The starting design was a 63-residue minibinder, an N-terminal loop followed by two helices, modelled against the 16S rRNA (guanine(966)-N(2))-methyltransferase RsmD of a Nitrospinota bacterium. All structures and changes in binding described here were computed, and none was measured in the laboratory.

Target sequence: MRIIAGVAKGRRLATLRTLALRPTPARVREALFNILGDRICDAHVADLFAGTGAFGLEALSRGAGRVVFVEVHEPACRVIAKNLRVCGLTERASVWQIDALKALPLLKAAGETFDLIFLDPPYQTPLVEDTLEQLEDGVLLAPEGRVVAEHFFKRTLQDQYGRLSRVRVARSGDVALSFYHAIGR

Starting binder sequence: NDPEIRQFSNEEIINALQVAIDRTRRALRAAVDEGDLEGAERQARQLARLVGQLSEELREARQ

Here is the predicted structure of the unmutated complex.
């Protein structure tokens, strides 16, 4: 797996074979960042189910201002840290070893806001819906912020989760990306 | 500087959950007061989830 664009373009990312982590295809990562365009520049990003950090690392390479990587598995966190060091991107990154749903209250209590929140939980669980529901008050989103959920294309997500309104679905093969903005009040 | 891998204590997580519960309880009250019963149902479900998380975290802290 390699960084597609930006200051770390072409860098090979370390992975973990023993944890059965499923890396998102490069095609899907490219589609995501093509849709985001210049929004990634200087963006504050959360990568909630970071794995080995492919999305957050790509964001940093493309000019994100900061990325908070959330990953529960200690070996995966160490791989994220290694990839950050190899890519020269450590200065704008934080790695949180914690379950994503436990991280959300902590981020809210800290007063954090994000221009992009990315979530790619395991497909076989209700974690994508559970996470979207916990994000539905919009508290973690900056004014123009977006939540992007990666999910199996046949998994039906709601068009609205409280203040989160879906404005786009992009599909590549069996992978769908659902984009939500905060609305209202 | 190398990124530090940050870990969180049970106390930090418990405190953050209490803050989230308080916020959700207020949102539930506001939704009921406004007659937004769909919103109130969502807040009530979220509150139950947060209380469950707090119960689990308290159980872990006792061990």
């Amino acid at each position: 797996m390699r960084i597609i664009a930006g200051v770390a373009k072409g860098r090979r990312l370390a992975t973990l074979r023993t944890l059965a982590l499923r890396p998102t295809p490069a095609r899907v990562r490219e589609a995501l960042f093509n849709i985001l365009g210049d929004r990634i520049c200087d963006a504050h990003v959360a990568d909630l189910f970071a794995g080995t950090g492919a999305f957050g690392l790509e964001a940093l390479s493309r000019g994100a201002g900061r990325v908070v990587f959330v990953e529960v598995h200690e070996p995966a966190c160490r791989v994220i840290a290694k990839n950050l060091r190899v890519c020269g991107l450590t200065e704008r990154a934080s790695v949180w070893q914690i379950d994503a749903l436990k991280a959300l209250p902590l981020l809210k209590a800290a007063g954090e806001t994000f221009d992009l929140i990315f979530l790619d939980p395991p497909y076989q669980t209700p974690l994508v819906e559970d996470t979207l529901e916990q994000l539905e008050d919009g508290v973690l989103l900056a004014p123009e912020g977006r939540v992007v959920a990666e999910h199996f294309f046949k998994r039906t997500l709601q068009d609205q989760y409280g203040r989160l309104s879906r404005v786009r679905v992009a599909r590549s093969g069996d992978v769908a990306l659902s984009f939500y903005h905060a609305i209202g009040r | 500087n190398d990124p530090e891998i940050r870990q969180f204590s049970n106390e930090e997580i418990i405190n953050a959950l209490q803050v989230a519960i308080d916020r959700t309880r207020r949102a539930l009250r506001a939704a009921v007061d406004e007659g937004d019963l769909e919103g109130a149902e969502r807040q009530a479900r979220q509150l139950a989830r947060l209380v469950g998380q707090l119960s689990e975290e308290l159980r872990e802290a006792r061990q």

The binder's loop ran along a target strand, with R6 making backbone hydrogen bonds to target V95 and Q97. To either side, binder I5 rested against target C77, R78 and V95, and binder F8 against W96, I98 and L106. The first helix laid I13, A16 and L17 across the target surface around I98, P105 and L106. The second made more polar contacts, pairing R49 with target E133, and E57 and E60 with target K102. Each variant was made from the best design so far, termed the template.

Were the binder to take on Q7→R, the predicted result would be essentially no change in binding. Glutamine at this loop position lay against target Q97 and hydrogen-bonded to it. Arginine kept both interactions and added a salt bridge to target E74. Exposed ion pairs must compete with water, which may explain why this one brought no clear benefit, and the mutation was not retained.

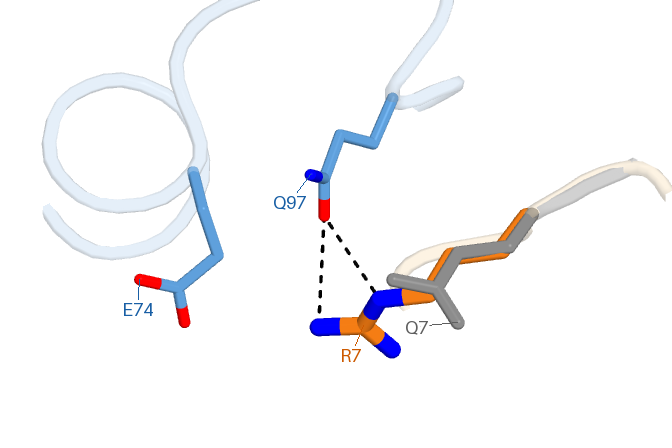
Binder Q7→R beside target E74 and Q97, with the old side chain in gray, the new one in orange and target residues in blue. Here and below, any dashes link polar atoms that lie close in one sampled model; some don't hold up in repeat predictions, and the text doesn't count them.

The Q46→M variant was predicted to leave the binder about as able to bind the target as before. In the second helix, Q46 only grazed target K108, E133, Q134 and E136, whereas the flexible, nonpolar methionine settled against Q134. This added packing was apparently too modest to matter by itself, and the template stood.

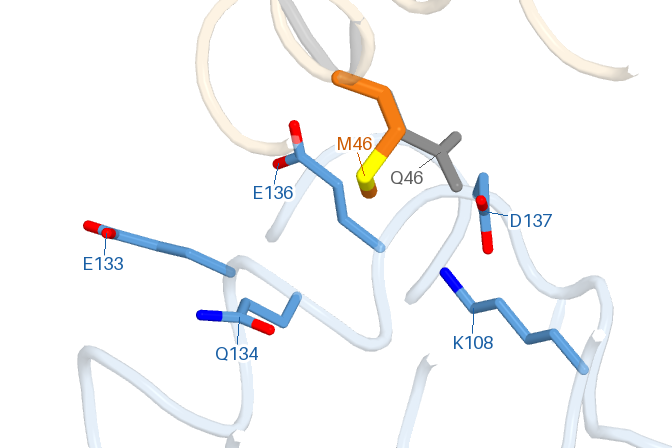
Binder Q46→M near target K108, E133, Q134, E136 and D137, with the old binder laid onto the new pose.

Upon I13→Y, the complex was expected to form about as readily. Isoleucine in the first helix contacted target I98 and K102; the larger tyrosine left I98 and spread over K102, P105 and L106. Elsewhere, binder R45 gained a salt bridge to target E136, while binder E60 lost its bridge to K102. One set of contacts seemed to substitute for another, and isoleucine was kept.

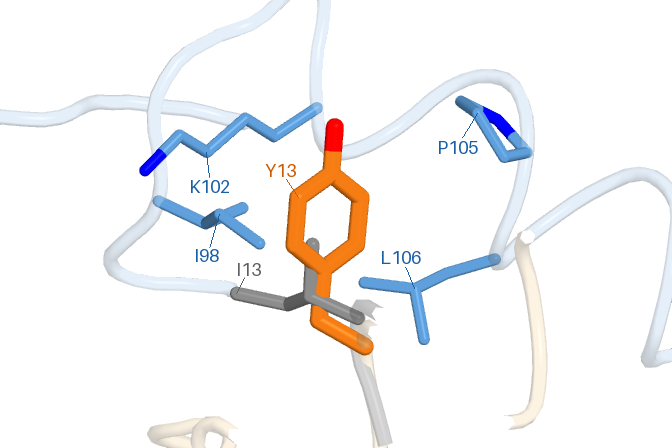
Binder I13→Y with target I98, K102, P105 and L106.

Were R6→E introduced into the loop, modelled binding would stay much the same. Like arginine, glutamate lay against target W96 and made the backbone hydrogen bonds to V95 and Q97, and it added a hydrogen bond to W96. Tolerance of a full charge reversal suggested that this position worked mainly through its backbone. The template was unchanged.

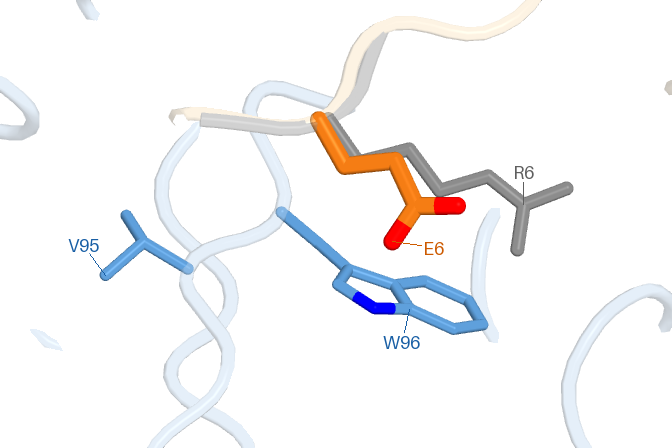
Binder R6→E beside target V95 and W96.

The R6→Y variant was predicted to bind about as well as the template. Tyrosine extended the side-chain contact from target W96 to S94, and the backbone pairing again survived. Positive, negative and aromatic residues had thus performed alike, as might be expected where main-chain hydrogen bonds hold a segment against a strand. Arginine remained.

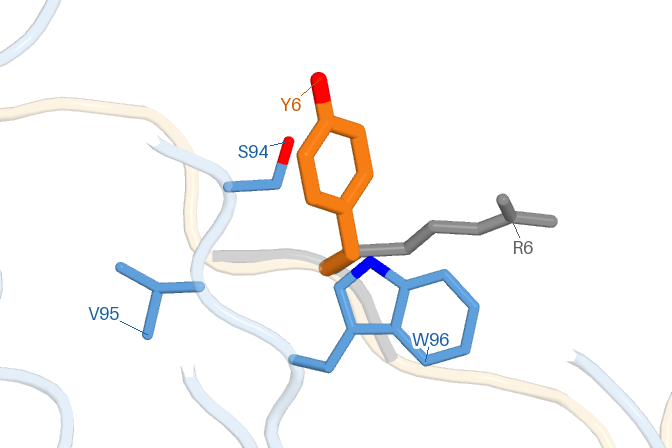
Binder R6→Y beside target S94, V95 and W96.

Upon F8→Q, E12→D and A16→S together, the complex was predicted to form far less readily. Loop residue Q8 still touched target W96, I98 and L106. In the first helix, S16 still met target P105 and L106, and D12, like E12, only brushed L106. Although the partners were the same, polar groups now sat on a largely hydrophobic surface, probably shedding water with little in return. No single mutation could be assigned the loss, and all three were discarded.

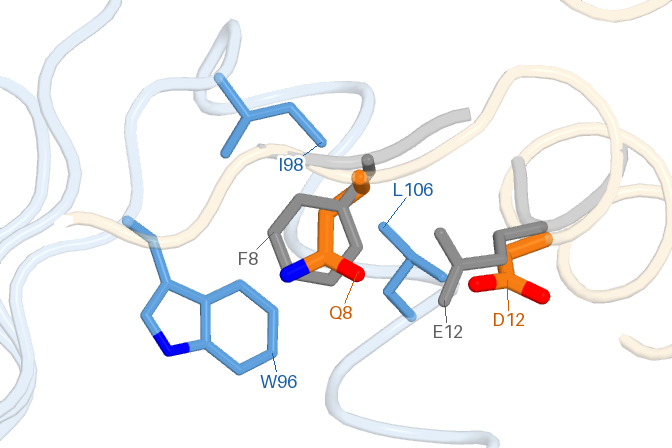
Binder F8→Q and E12→D with target W96, I98 and L106.

Were the binder to take on Q53→W, the computed result would be a loss of binding. From the second helix, glutamine hydrogen-bonded to the backbone of target L101. Tryptophan instead leaned on L101 and Q134, and the salt bridge from binder E60 to target K102 disappeared. The bulky, rigid ring may have fitted poorly enough to disturb nearby contacts, and it was not adopted.

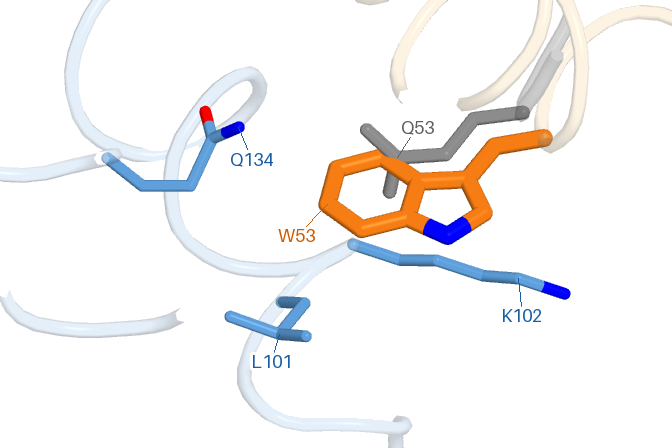
Binder Q53→W with target L101, K102 and Q134.

The variant combining F8→K, E34→Q and L50→M was predicted to leave the binder less able to bind. Lysine made no lasting contact where phenylalanine had covered target W96, I98 and L106, and binder I13 lost touch with target K102. Positions 34 and 50, in the first and second helices, had no stable target partner before or after. Replacing the ring with a charge was therefore the likeliest cause, though it was not tested alone. The variant was set aside.

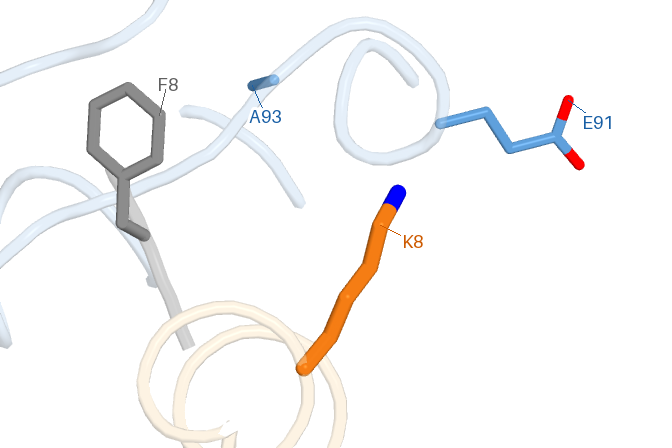
Binder F8→K with target E91 and A93, the old binder laid onto the new pose.

Upon I5→F, L17→I and Q46→M, the complex was expected to form more readily. In the loop, phenylalanine kept the contacts of isoleucine with target C77, R78 and V95 and also reached E74 and Q97, covering more of the junction between helix and strand. Binder I17 stayed on target P105, and M46 replaced glancing contacts with packing against Q134 and D137. Binder E4 took over target A81 and R85 from P3 and D2, while binder R45 paired with target E136.

The broader reach of F5 was a plausible source of the gain, since Q46→M alone had been neutral, but the contributions could not be separated. All three mutations entered the template.

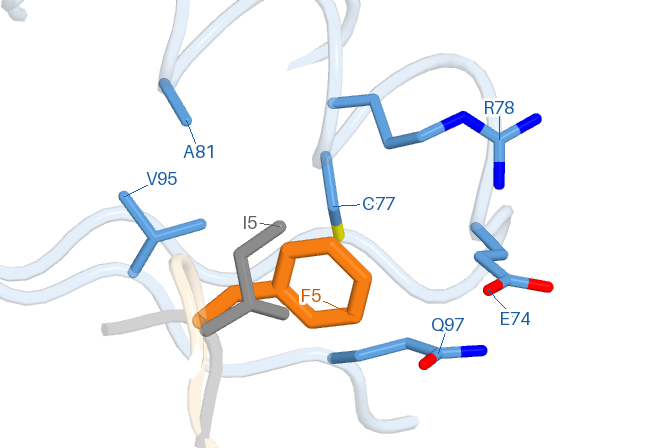
Binder I5→F among target E74, C77, R78, A81, V95 and Q97.

Were this template to take on I13→Q, the predicted result would be a large loss of binding. Glutamine exchanged the packing against target I98 and K102 for a hydrogen bond to K102. The binder shifted, its E4 leaving target A81 and R85 and its F5 leaving E74. Given that tyrosine had been tolerated earlier, position 13 appeared to need a substantial nonpolar surface more than one exact shape. Isoleucine was retained.

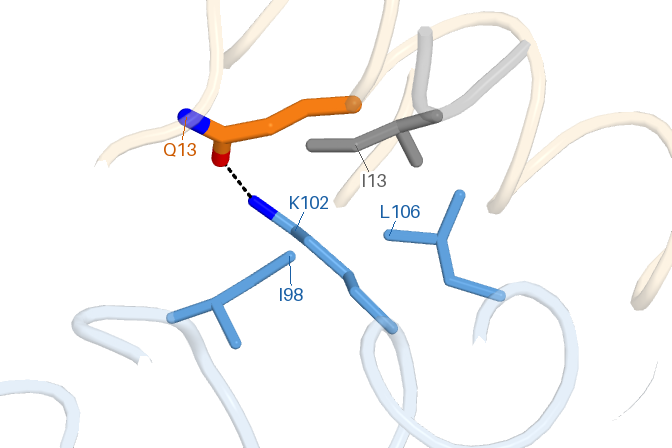
Binder I13→Q with target I98, K102 and L106.

The Q53→M variant was computed to be about as able to bind as the template. Methionine gave up the hydrogen bond to the backbone of target L101 and lay along K102 and P105. That bond was apparently replaceable by packing from a slender side chain, so the earlier loss with tryptophan more likely reflected bulk or shape. Glutamine stayed.

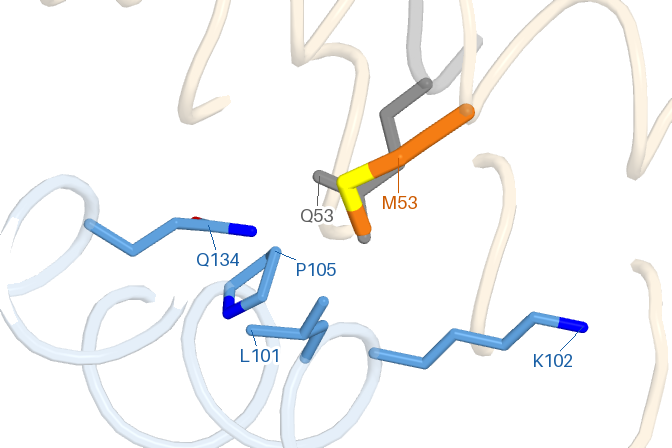
Binder Q53→M with target L101, K102, P105 and Q134.

Upon R23→Q, the modelled complex formed more readily. In the template, this first-helix arginine only skimmed target K108 and V139, whereas glutamine hydrogen-bonded to the backbone of K108. Either that bond or the removal of a positive charge beside a lysine could have helped. The gain came despite binder A16 losing target P105 and binder R49 losing its salt bridge to E133, and Q23 was carried forward.

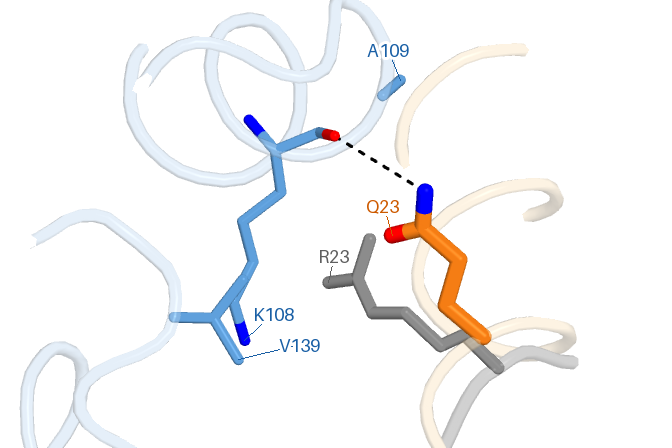
Binder R23→Q near target K108, A109 and V139.

Were E4→H, F8→K and I13→K made together, the result would be a severe loss of predicted binding. In the template, E4 paired with target R85, F8 covered W96, I98 and L106, and I13 rested on I98. The variant could not be placed reliably on the target, so its contacts were unknown. Two lysines facing a hydrophobic patch would be consistent with the earlier losses at these positions, although removal of the E4 charge may also have contributed. None of the mutations was kept.

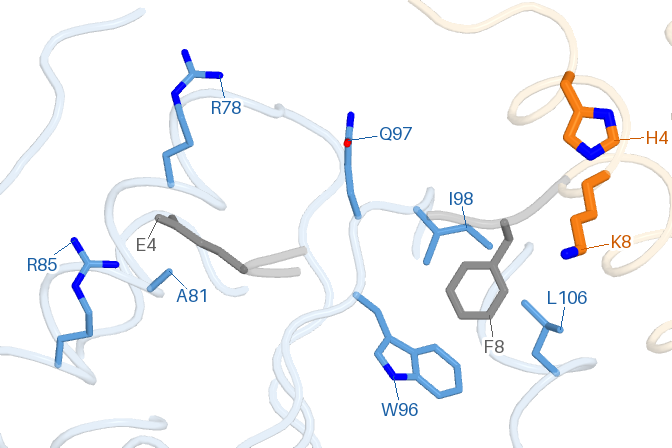
Binder F8→K and E4→H, laid onto the earlier design's pose, near target A81, R85, W96, I98 and L106.

The E57→Y variant was expected to leave the binder less able to bind. Glutamate in the second helix both lay against target K102 and formed a salt bridge with it; tyrosine preserved only the packing. The hydrogen bond from binder Q23 to target K108 was also lost. A negative charge seemed to suit this lysine better than an aromatic ring did, and E57 was retained.

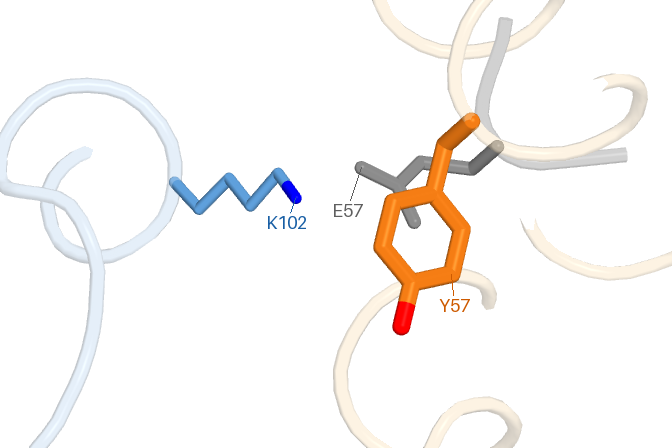
Binder E57→Y beside target K102.

Upon A20→V, the complex was predicted to form more readily. Alanine in the first helix reached only target P105, while valine, with two more carbons, also met K108 and A109, probably filling spare room against the target helix. Binder A16 regained its contact with P105. The hydrogen bond from Q23 to target K108 disappeared, suggesting that it was not essential. This variant became the template.

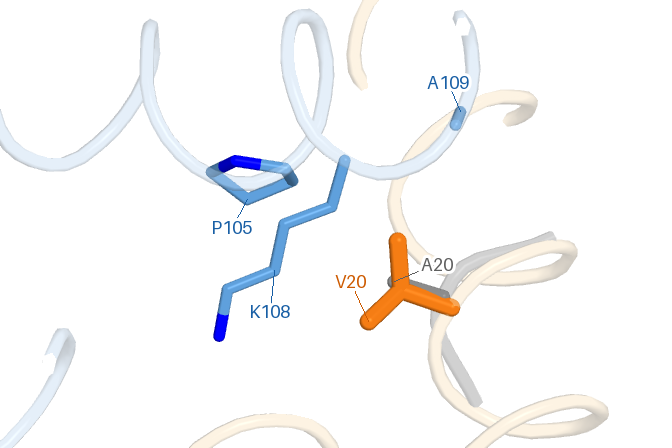
Binder A20→V with target P105, K108 and A109.

Were the binder to take on E34→R, no appreciable change in binding would be expected. By this stage E34, at the far end of the first helix, formed a salt bridge with target R185, whereas arginine found no stable partner. R185 is the last residue of the target chain, and a pair at a probably mobile terminus may have been worth little. The template kept glutamate.

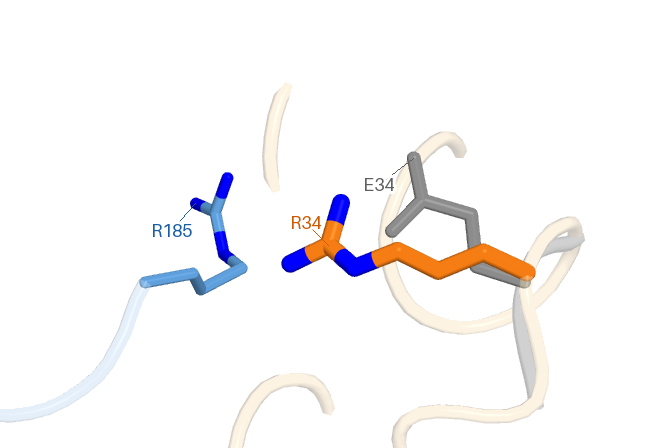
Binder E34→R with target R185.

The E12→P variant was predicted to leave the binder far less able to bind. E12 had made only marginal contact with target L106, and no dependable placement emerged for the variant, so the contacts did not explain the result. Proline lacks an amide hydrogen and restricts the backbone, and it may have altered the start of the first helix, between F8 and I13. It was rejected.

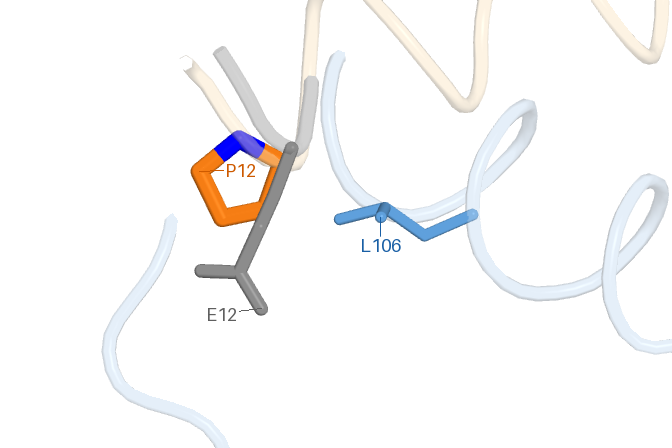
Binder E12→P near target L106, with the variant laid onto the earlier design's pose.

Upon A16→V, the modelled complex formed less readily. Alanine fitted against both target P105 and L106, but valine touched only L106. Further along the first helix, V19 lost target A109 and V20 lost K108, and new contacts from the second helix did not compensate. The substitution that had helped at position 20 seemed here to crowd an already close fit, and alanine was kept.

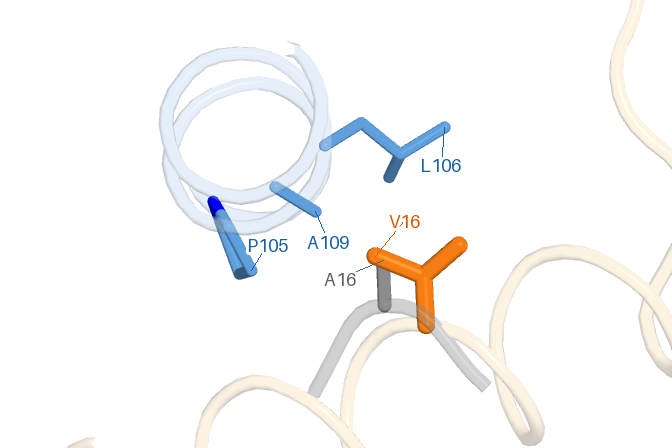
Binder A16→V with target P105, L106 and A109.

The best design overall therefore carried I5→F, L17→I, A20→V, R23→Q and Q46→M. It was predicted to bind far better than the starting design, and its interface was modelled with confidence.

Final binder sequence: NDPEFRQFSNEEIINAIQVVIDQTRRALRAAVDEGDLEGAERQARMLARLVGQLSEELREARQ

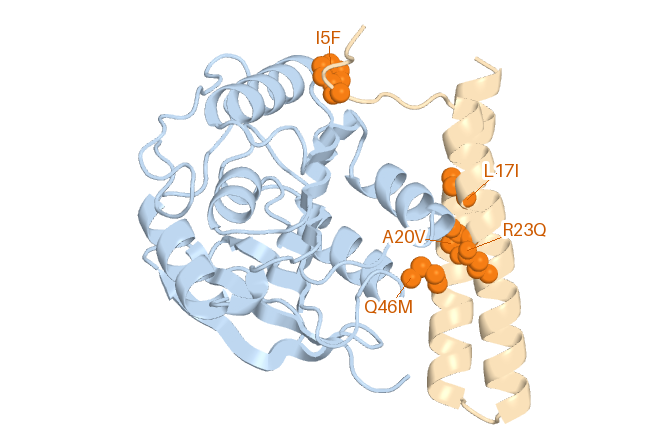
The final complex, with the target in pale blue, the binder in pale orange and side chains that differ from the start as orange spheres.

Taken together, the predictions favored a binder whose loop paired through its backbone with target V95 and Q97, leaving latitude in the side chains at binder positions 6 and 7. On either side they favored large hydrophobic residues: phenylalanine at 8 over target W96, I98 and L106, and probably phenylalanine at 5, although both positions were changed only in combination. Along the first helix, they favored a sizeable nonpolar or aromatic residue at 13, a small alanine at 16, an aliphatic residue at 17, valine at 20, and glutamine over arginine at 23, near target K108. In the second helix, they favored an acidic residue at 57 facing target K102 and a slender side chain, glutamine or methionine, at 53. They disfavored glutamine or lysine on the hydrophobic patch under positions 8 and 13, extra bulk at 16, tryptophan at 53 and proline at 12, while salt bridges at the margins, from positions 7 and 34, made little difference.